The target is the cystatin domain of human histidine-rich glycoprotein.

Target sequence: NTKDSPVLIDFFEDTERYRKQANKALEKYKEENDDFASFRVDRIERVARVRGGEGTGYFVDFSVRNCPRHHFPRHPNVFGFCRADLFYDVEALDLESPKNLVINCEVFDPQEHENING

Starting nanobody binder, numbered sequentially along the chain: QVQLQESGGGLVQPGGSLRLSCAASGYTGGRYIMNWVRQAPGEGREWVSGIIFFGVLLYYADSVKGRFTIARDNVKNTLYLLMDSLKSDDTAVYYCARWDIGVLRRGVITYWGQGTQVTVSS

Predicted complex (target, then binder):
């Protein structure tokens, strides 16, 4: 019995190949979220691709870190996590111009006050 | 855990219309594809339609394209299948299915609803 769908889901080992897409997504997020202005992409944690008859989607999960004007990094517990969805038409030839891009980010540091100790 | 509950099935004449609903409850975070899958008596399951998170990318089986519309109400967290121009071979139990891609995970976990019967007969 088949429930085989034309939708294909792939997970990539070489996630760093998608750093440009993560950067593009974060820059879009910053356009409406000023408190992320000093954040930059840290690690590309996971990339999944969903393909089907109507187009291709990339799900890019990445961490971001605050990079204040001082070069000394903040405590390692202060960072954020972003999930970007990039969507492309079936006829797209590259990943430079997604038809649609949705991104959501959040901060994962409940211990901001502990960053100052010691 | 994720729970899915379908509703809206029933008996309808050929050429008629129905709207199926799938209410989701439980853990709602993460990234997933919502799907409709149907199973006619004595047959295997047949994928019908899918929608990627927030409605940006929609997929349909060739057998229903142009007649069925998948949609999602993000406020109510409810998935819909609008079925028009129904035919007798659309008769099946219709399941809502969530293909959970997750966060920081490889692989797909599938959650199923209980199903709702659609019967198209003259």
């Amino acid at each position: 019995n088949t429930k085989d769908s034309p939708v294909l889901i792939d997970f990539f080992e070489d996630t760093e190949r998608y750093r440009k897409q993560a950067n593009k997504a974060l820059e879009k997020y910053k356009e409406e979220n000023d408190d992320f202005a000093s954040f930059r992409v840290d690690r590309i944690e996971r990339v999944a691709r969903v393909r089907g008859g109507e187009g291709t989607g990339y799900f890019v999960d990445f961490s971001v870190r605050n990079c204040p004007r001082h070069h000394f990094p903040r405590h390692p517990n202060v960072f954020g996590f972003c999930r970007a969805d990039l969507f492309y038409d079936v006829e797209a030839l590259d990943l430079e111009s997604p038809k649609n891009l949705v991104i959501n980010c959040e901060v994962f540091d409940p211990q901001e006050h502990e960053n100052i100790n010691g | 855990q994720v729970q899915l509950q379908e509703s809206g099935g029933g008996l309808v004449q050929p050429g008629g219309s129905l709207r199926l609903s799938c209410a989701a409850s439980g853990y709602t975070g993460g990234r997933y594809i919502m799907n409709w899958v149907r199973q006619a008596p004595g047959e295997g399951r047949e994928w019908v339609s899918g929608i990627i998170f927030f409605g940006v990318l929609l997929y349909y089986a060739d057998s229903v394209k142009g007649r069925f519309t998948i949609a999602r109400d993000n406020v109510k967290n409810t998935l819909y299948l609008l079925m028009d121009s129904l035919k007798s071979d659309d008769t099946a139990v219709y399941y809502c299915a969530r293909w959970d891609i997750g966060v920081l995970r490889r692989g797909v976990i599938t959650y199923w609803g209980q199903g709702t019967q659609v019967t198209v007969s003259s």

All structures and binding effects described here are computed predictions, and none has been measured.

What happens when the binder's CDR3 loop takes the edit leucine 104 to lysine? Predicted binding is improved, and this variant becomes the current lead. The starting design cannot be placed reliably on the target, whereas this one can. Lys104 only grazes target Phe11, so its contacts do not explain the gain.

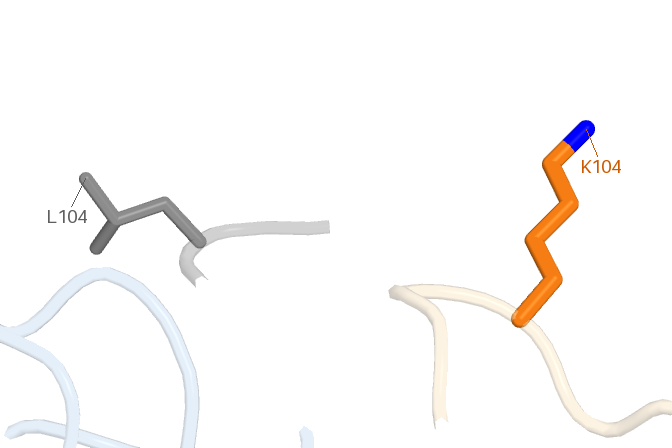
Leucine 104 to lysine is shown with the old binder laid onto the new pose, the old side chain gray and the new one orange; target residues, blue in close-ups, are too distant to appear here. Each close-up shows one of several predicted models, with close polar atoms joined by dashes; the description keeps to bonds found in a majority of the models.

How does the binder fare with arginine 31 to tyrosine, valine 103 to phenylalanine and glycine 107 to histidine? It ranks far lower than the current lead and has no dependable pose. In the lead, Arg31 of CDR1 forms salt bridges with target Asp61 and Asp85, while Val103 and Gly107 of CDR3 make little or no contact. Losing those bridges is a plausible cause, though the edits are not separated.

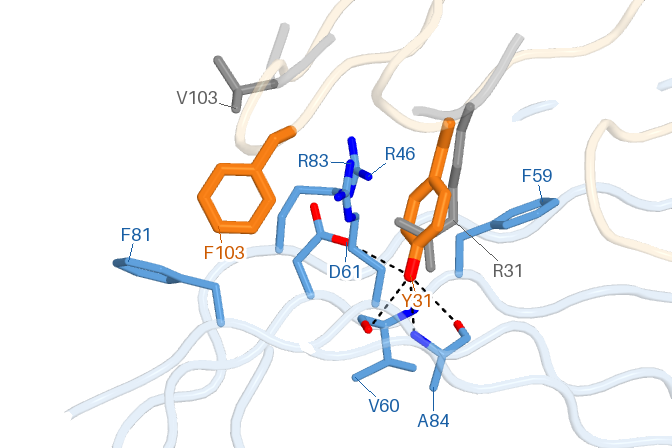
Arginine 31 to tyrosine and valine 103 to phenylalanine appear with target residues including Arg46, Phe59, Asp61 and Arg83.

What does phenylalanine 53 to tyrosine do in CDR2? Predicted binding is essentially unchanged, so the lead keeps Phe53. That ring rests against target Gly57, Tyr58, Phe59 and Asp85, whereas tyrosine hydrogen-bonds to Asp85. The polar contact may roughly compensate for the packing it replaces.

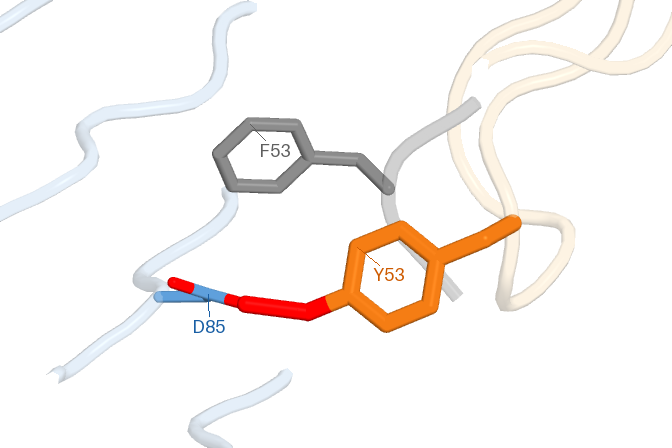
Phenylalanine 53 to tyrosine is drawn beside target Asp85, with the old binder laid onto the new pose.

What comes of pairing tryptophan 99 to tyrosine with arginine 105 to glycine in CDR3? Predicted binding is reduced, and neither edit is kept. Trp99 lies against target Ile9, while the smaller tyrosine meets Val7 in a shifted pose. Glycine cannot reproduce the salt bridge from Arg105 to target Asp10 and may also loosen the loop. Either edit could be responsible.

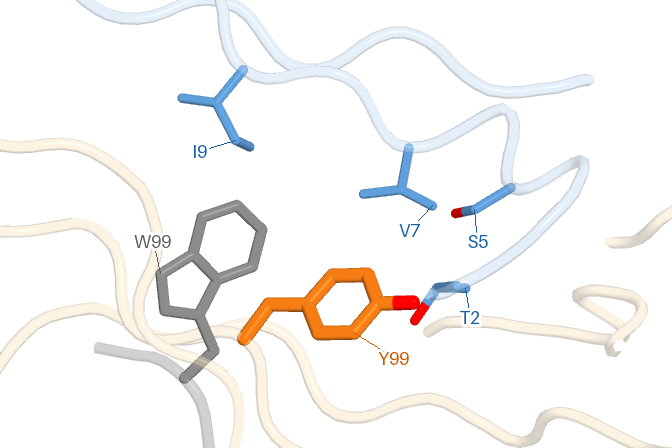
Tryptophan 99 to tyrosine is shown with target Thr2, Ser5, Val7 and Ile9.

What is the effect of arginine 31 to tryptophan alone? The variant ranks far lower and is set aside. Besides its salt bridges, Arg31 hydrogen-bonds to the backbone of target Ala84 and lies against Phe59 and Arg83. With tryptophan, no reliable pose emerges. This suggests that a flexible, positive side chain suits the acidic patch better than a bulky neutral ring, even with target Arg46 and Arg83 nearby.

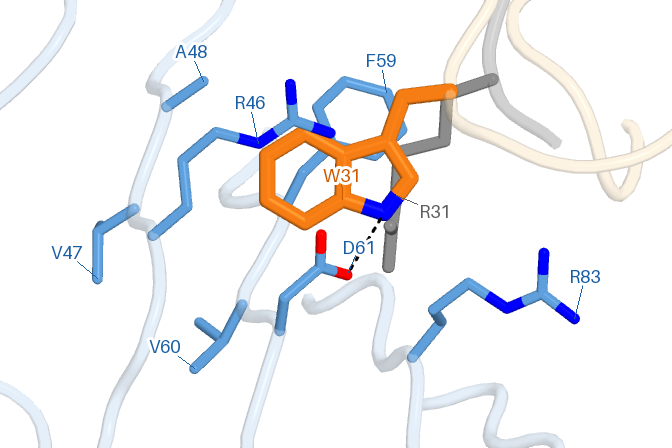
Arginine 31 to tryptophan appears among target residues including Arg46, Phe59, Asp61 and Arg83.

How does CDR3 respond to isoleucine 101 to tryptophan? Predicted binding is reduced, so Ile101 stays. Both side chains contact target Ile9, Phe11 and Phe59, and Trp101 adds a backbone hydrogen bond to Arg46. However, the pose shifts, and binder Phe54 and Leu57 lose contact with target Asp85 and Phe87, respectively. Accommodating the larger ring may come at CDR2's expense.

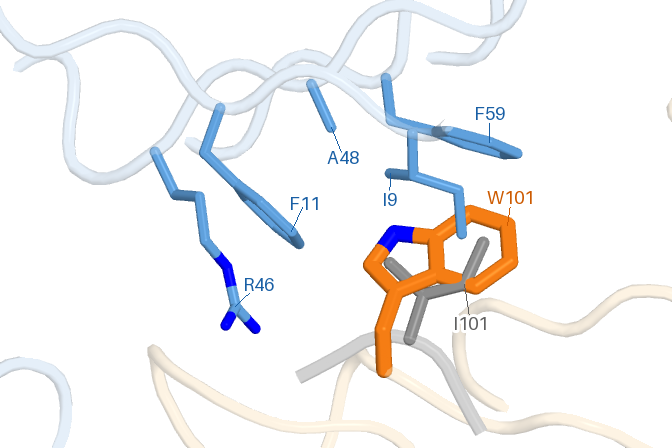
Isoleucine 101 to tryptophan is drawn with target Ile9, Phe11, Arg46, Ala48 and Phe59.

Where does a variant with arginine 31 to isoleucine, isoleucine 52 to leucine and phenylalanine 53 to arginine rank? Far lower than the current lead, which stands. It has no trustworthy pose. Isoleucine cannot form Arg31's salt bridges, and the CDR2 edits replace two residues that touch target Phe59. Their own cost is unclear, since replacing Arg31 alone can produce a large drop.

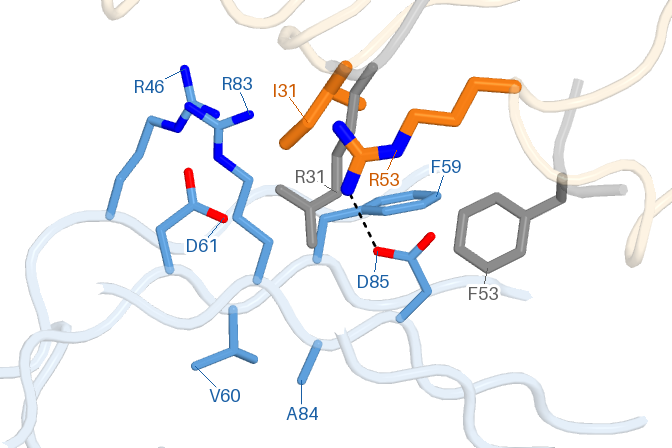
Arginine 31 to isoleucine and phenylalanine 53 to arginine appear with target residues including Phe59, Asp61 and Asp85.

What about arginine 31 to valine with tyrosine 59 to leucine? Predicted binding is sharply reduced, the pose becomes uncertain, and both edits are dropped. In the lead, CDR2's Tyr59 sits against target Val7 and Gly52 and hydrogen-bonds to the backbone of Arg51. Leucine lacks its ring and hydroxyl, but the missing charge at position 31 could also account for the result.

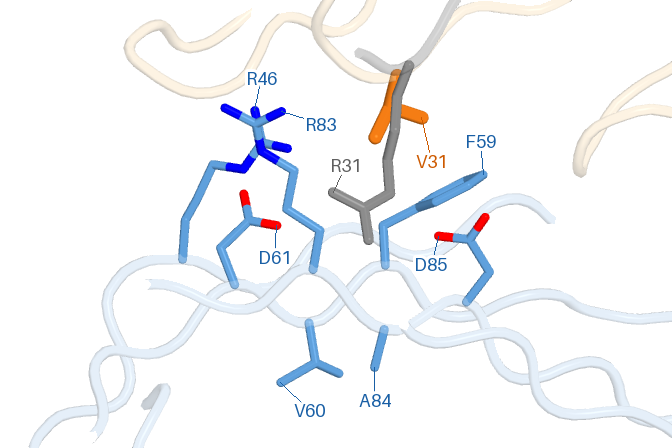
Arginine 31 to valine is shown with target residues including Asp61, Arg83, Ala84 and Asp85.

What follows from valine 56 to alanine, leucine 58 to lysine and lysine 104 to glutamate? Predicted binding is greatly improved, and all three edits enter the current lead. In CDR2, Ala56 retains valine's contact with target Phe87, and Lys58, like leucine, only brushes Glu54. In CDR3, Glu104 grazes target Ile9 as well as Phe11. The new charges might complement the target better, but these sparse contacts neither explain so large a gain nor single out an edit.

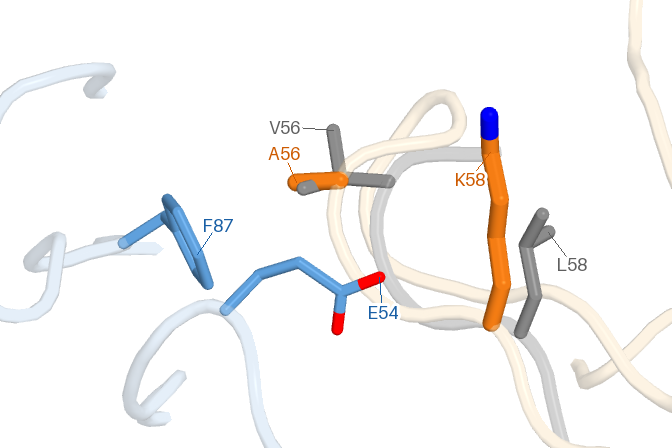
Valine 56 to alanine and leucine 58 to lysine are drawn with target Glu54 and Phe87.

How do glycine 30 to tryptophan, leucine 57 to valine and glycine 102 to tyrosine act together? The ranking is about the same, and the lead is retained. CDR2's Leu57 reaches target Val50, Gly52, Glu54, Gly55 and Phe87, while the shorter valine keeps only Phe87. In CDR3, Tyr102 leans on target Phe11 and Arg46, replacing glycine's backbone hydrogen bond to Arg46. Position 30 of CDR1 skims target Arg83 either way. The pose shifts, and gains may offset losses.

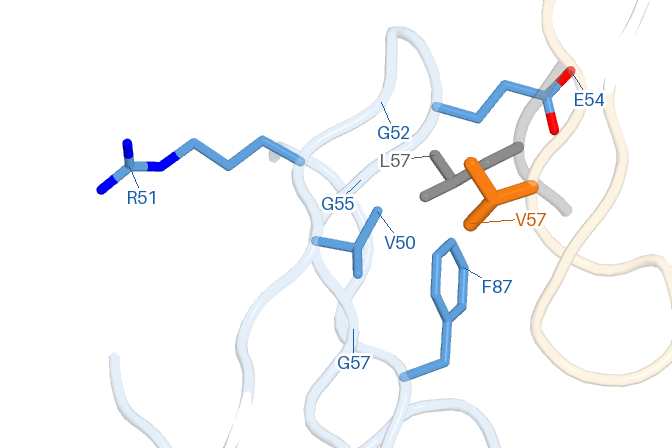
Leucine 57 to valine appears with target residues including Val50, Gly52, Glu54 and Phe87.

What results from glycine 102 to aspartate plus valine 103 to leucine? This variant ranks higher and takes over as the current lead. Val103 hardly reaches the target, but the longer Leu103 nestles against its Arg46, Val47, Ala48 and Phe59. Asp102 gives up the backbone hydrogen bond to Arg46 and only brushes Phe11. Meanwhile, binder Arg106 gains contact with target Phe11 and a salt bridge to Glu13. Fuller CDR3 packing probably helps, although neither edit is tested alone.

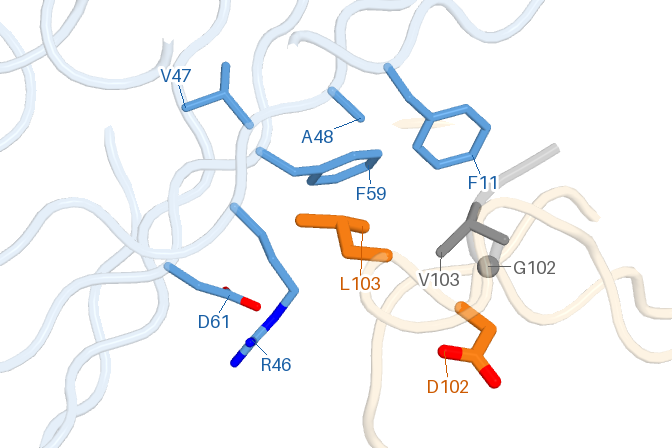
Valine 103 to leucine and glycine 102 to aspartate are shown near target Phe11, Arg46, Val47, Ala48 and Phe59, with the old binder laid onto the new pose.

What if phenylalanine 54 to asparagine accompanies arginine 106 to proline? Predicted binding stays about level, and neither edit is carried forward. Pro106 still touches target Phe11 but cannot form the salt bridge with Glu13. In CDR2, Asn54 meets target Phe87, whereas Phe54 has no steady partner. The bridge therefore seems dispensable in this combination.

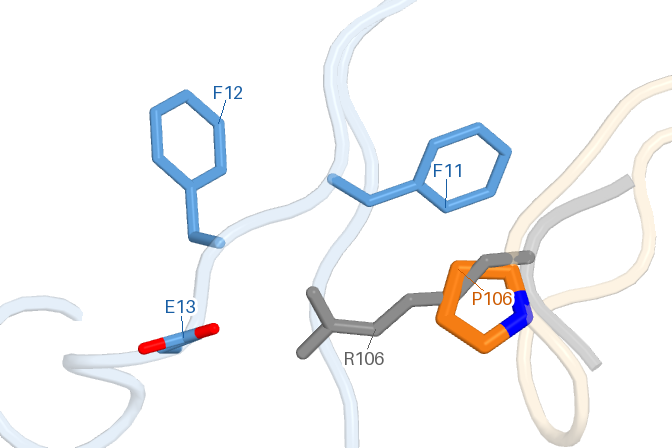
Arginine 106 to proline is drawn beside target Phe11, Phe12 and Glu13.

How does the combination of arginine 31 to methionine, leucine 57 to tyrosine and tyrosine 59 to aspartate compare? It ranks far lower, leaving the lead in place, and cannot be positioned with confidence. Methionine is flexible but lacks arginine's charge. The other edits put extra bulk and a negative charge where CDR2 meets the target around Gly52. Any of these could contribute.

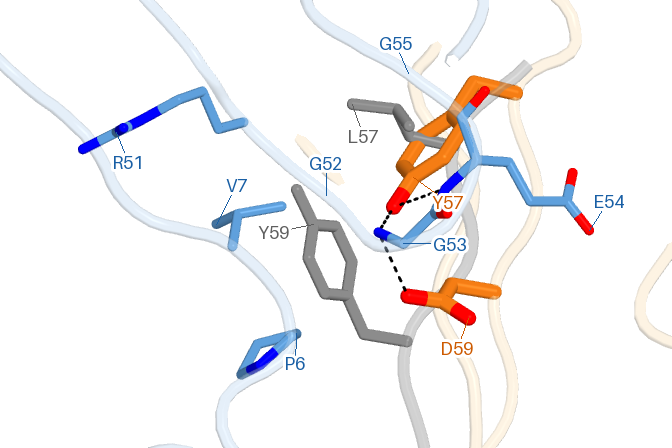
Leucine 57 to tyrosine and tyrosine 59 to aspartate appear with target residues including Val7, Arg51, Gly52 and Glu54.

What do tryptophan 99 to asparagine and leucine 103 to phenylalanine bring? Predicted binding is reduced, so both are left out. Trp99 rests on target Ser5 in the current lead, while the small Asn99 finds no lasting contact. Phe103 keeps leucine's contacts with target Arg46, Val47 and Ala48 but trades Phe59 for Phe11. Binder Ile33, Ile52 and Phe53 also lose hydrophobic contacts, which may outweigh new framework contacts near the start of the target chain.

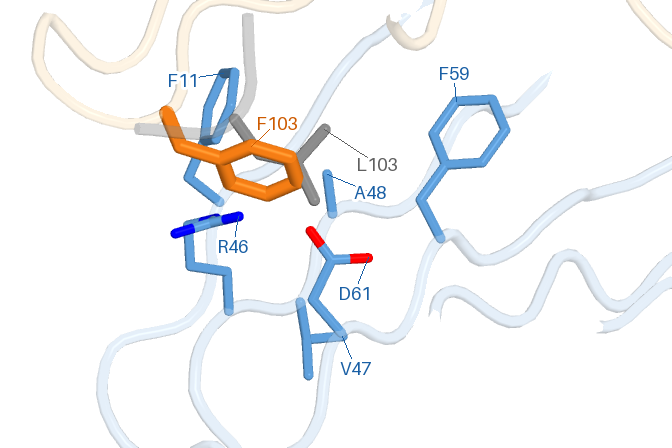
Leucine 103 to phenylalanine is shown with target residues including Phe11, Arg46, Ala48 and Phe59.

The best design overall carries valine 56 to alanine, leucine 58 to lysine, glycine 102 to aspartate, valine 103 to leucine and leucine 104 to glutamate. It ranks far higher than the start and has a confidently predicted interface.

Its sequence: QVQLQESGGGLVQPGGSLRLSCAASGYTGGRYIMNWVRQAPGEGREWVSGIIFFGALKYYADSVKGRFTIARDNVKNTLYLLMDSLKSDDTAVYYCARWDIDLERRGVITYWGQGTQVTVSS

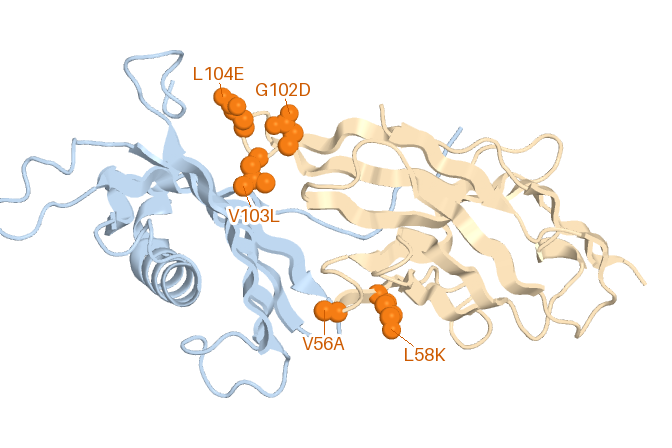
The whole final complex shows the target in pale blue and the binder in pale orange, with side chains that differ from the start as orange spheres.

Against this target, the predictions most consistently favor arginine at binder position 31, paired with target Asp61 and Asp85. Every variant with a neutral residue there ranks far lower, although only tryptophan is tested alone.

They also favor hydrophobic side chains around target Phe59, supplied by binder Ile52, Phe53, Ile101 and Leu103. Position 53 tolerates tyrosine, while position 101 does better with isoleucine than with tryptophan. Binder Leu57, Tyr59 and Trp99 extend the interface toward target Gly52, Val7 and Ser5, though the evidence for them comes from combined edits. Ala56, Lys58 and Glu104 are favored as a set, as are Asp102 and Leu103.

The predictions argue against removing the charge at position 31, placing a bulky ring at 101 and, less certainly, shrinking Trp99. A new contact is best weighed against what the rest of the binder loses in making it.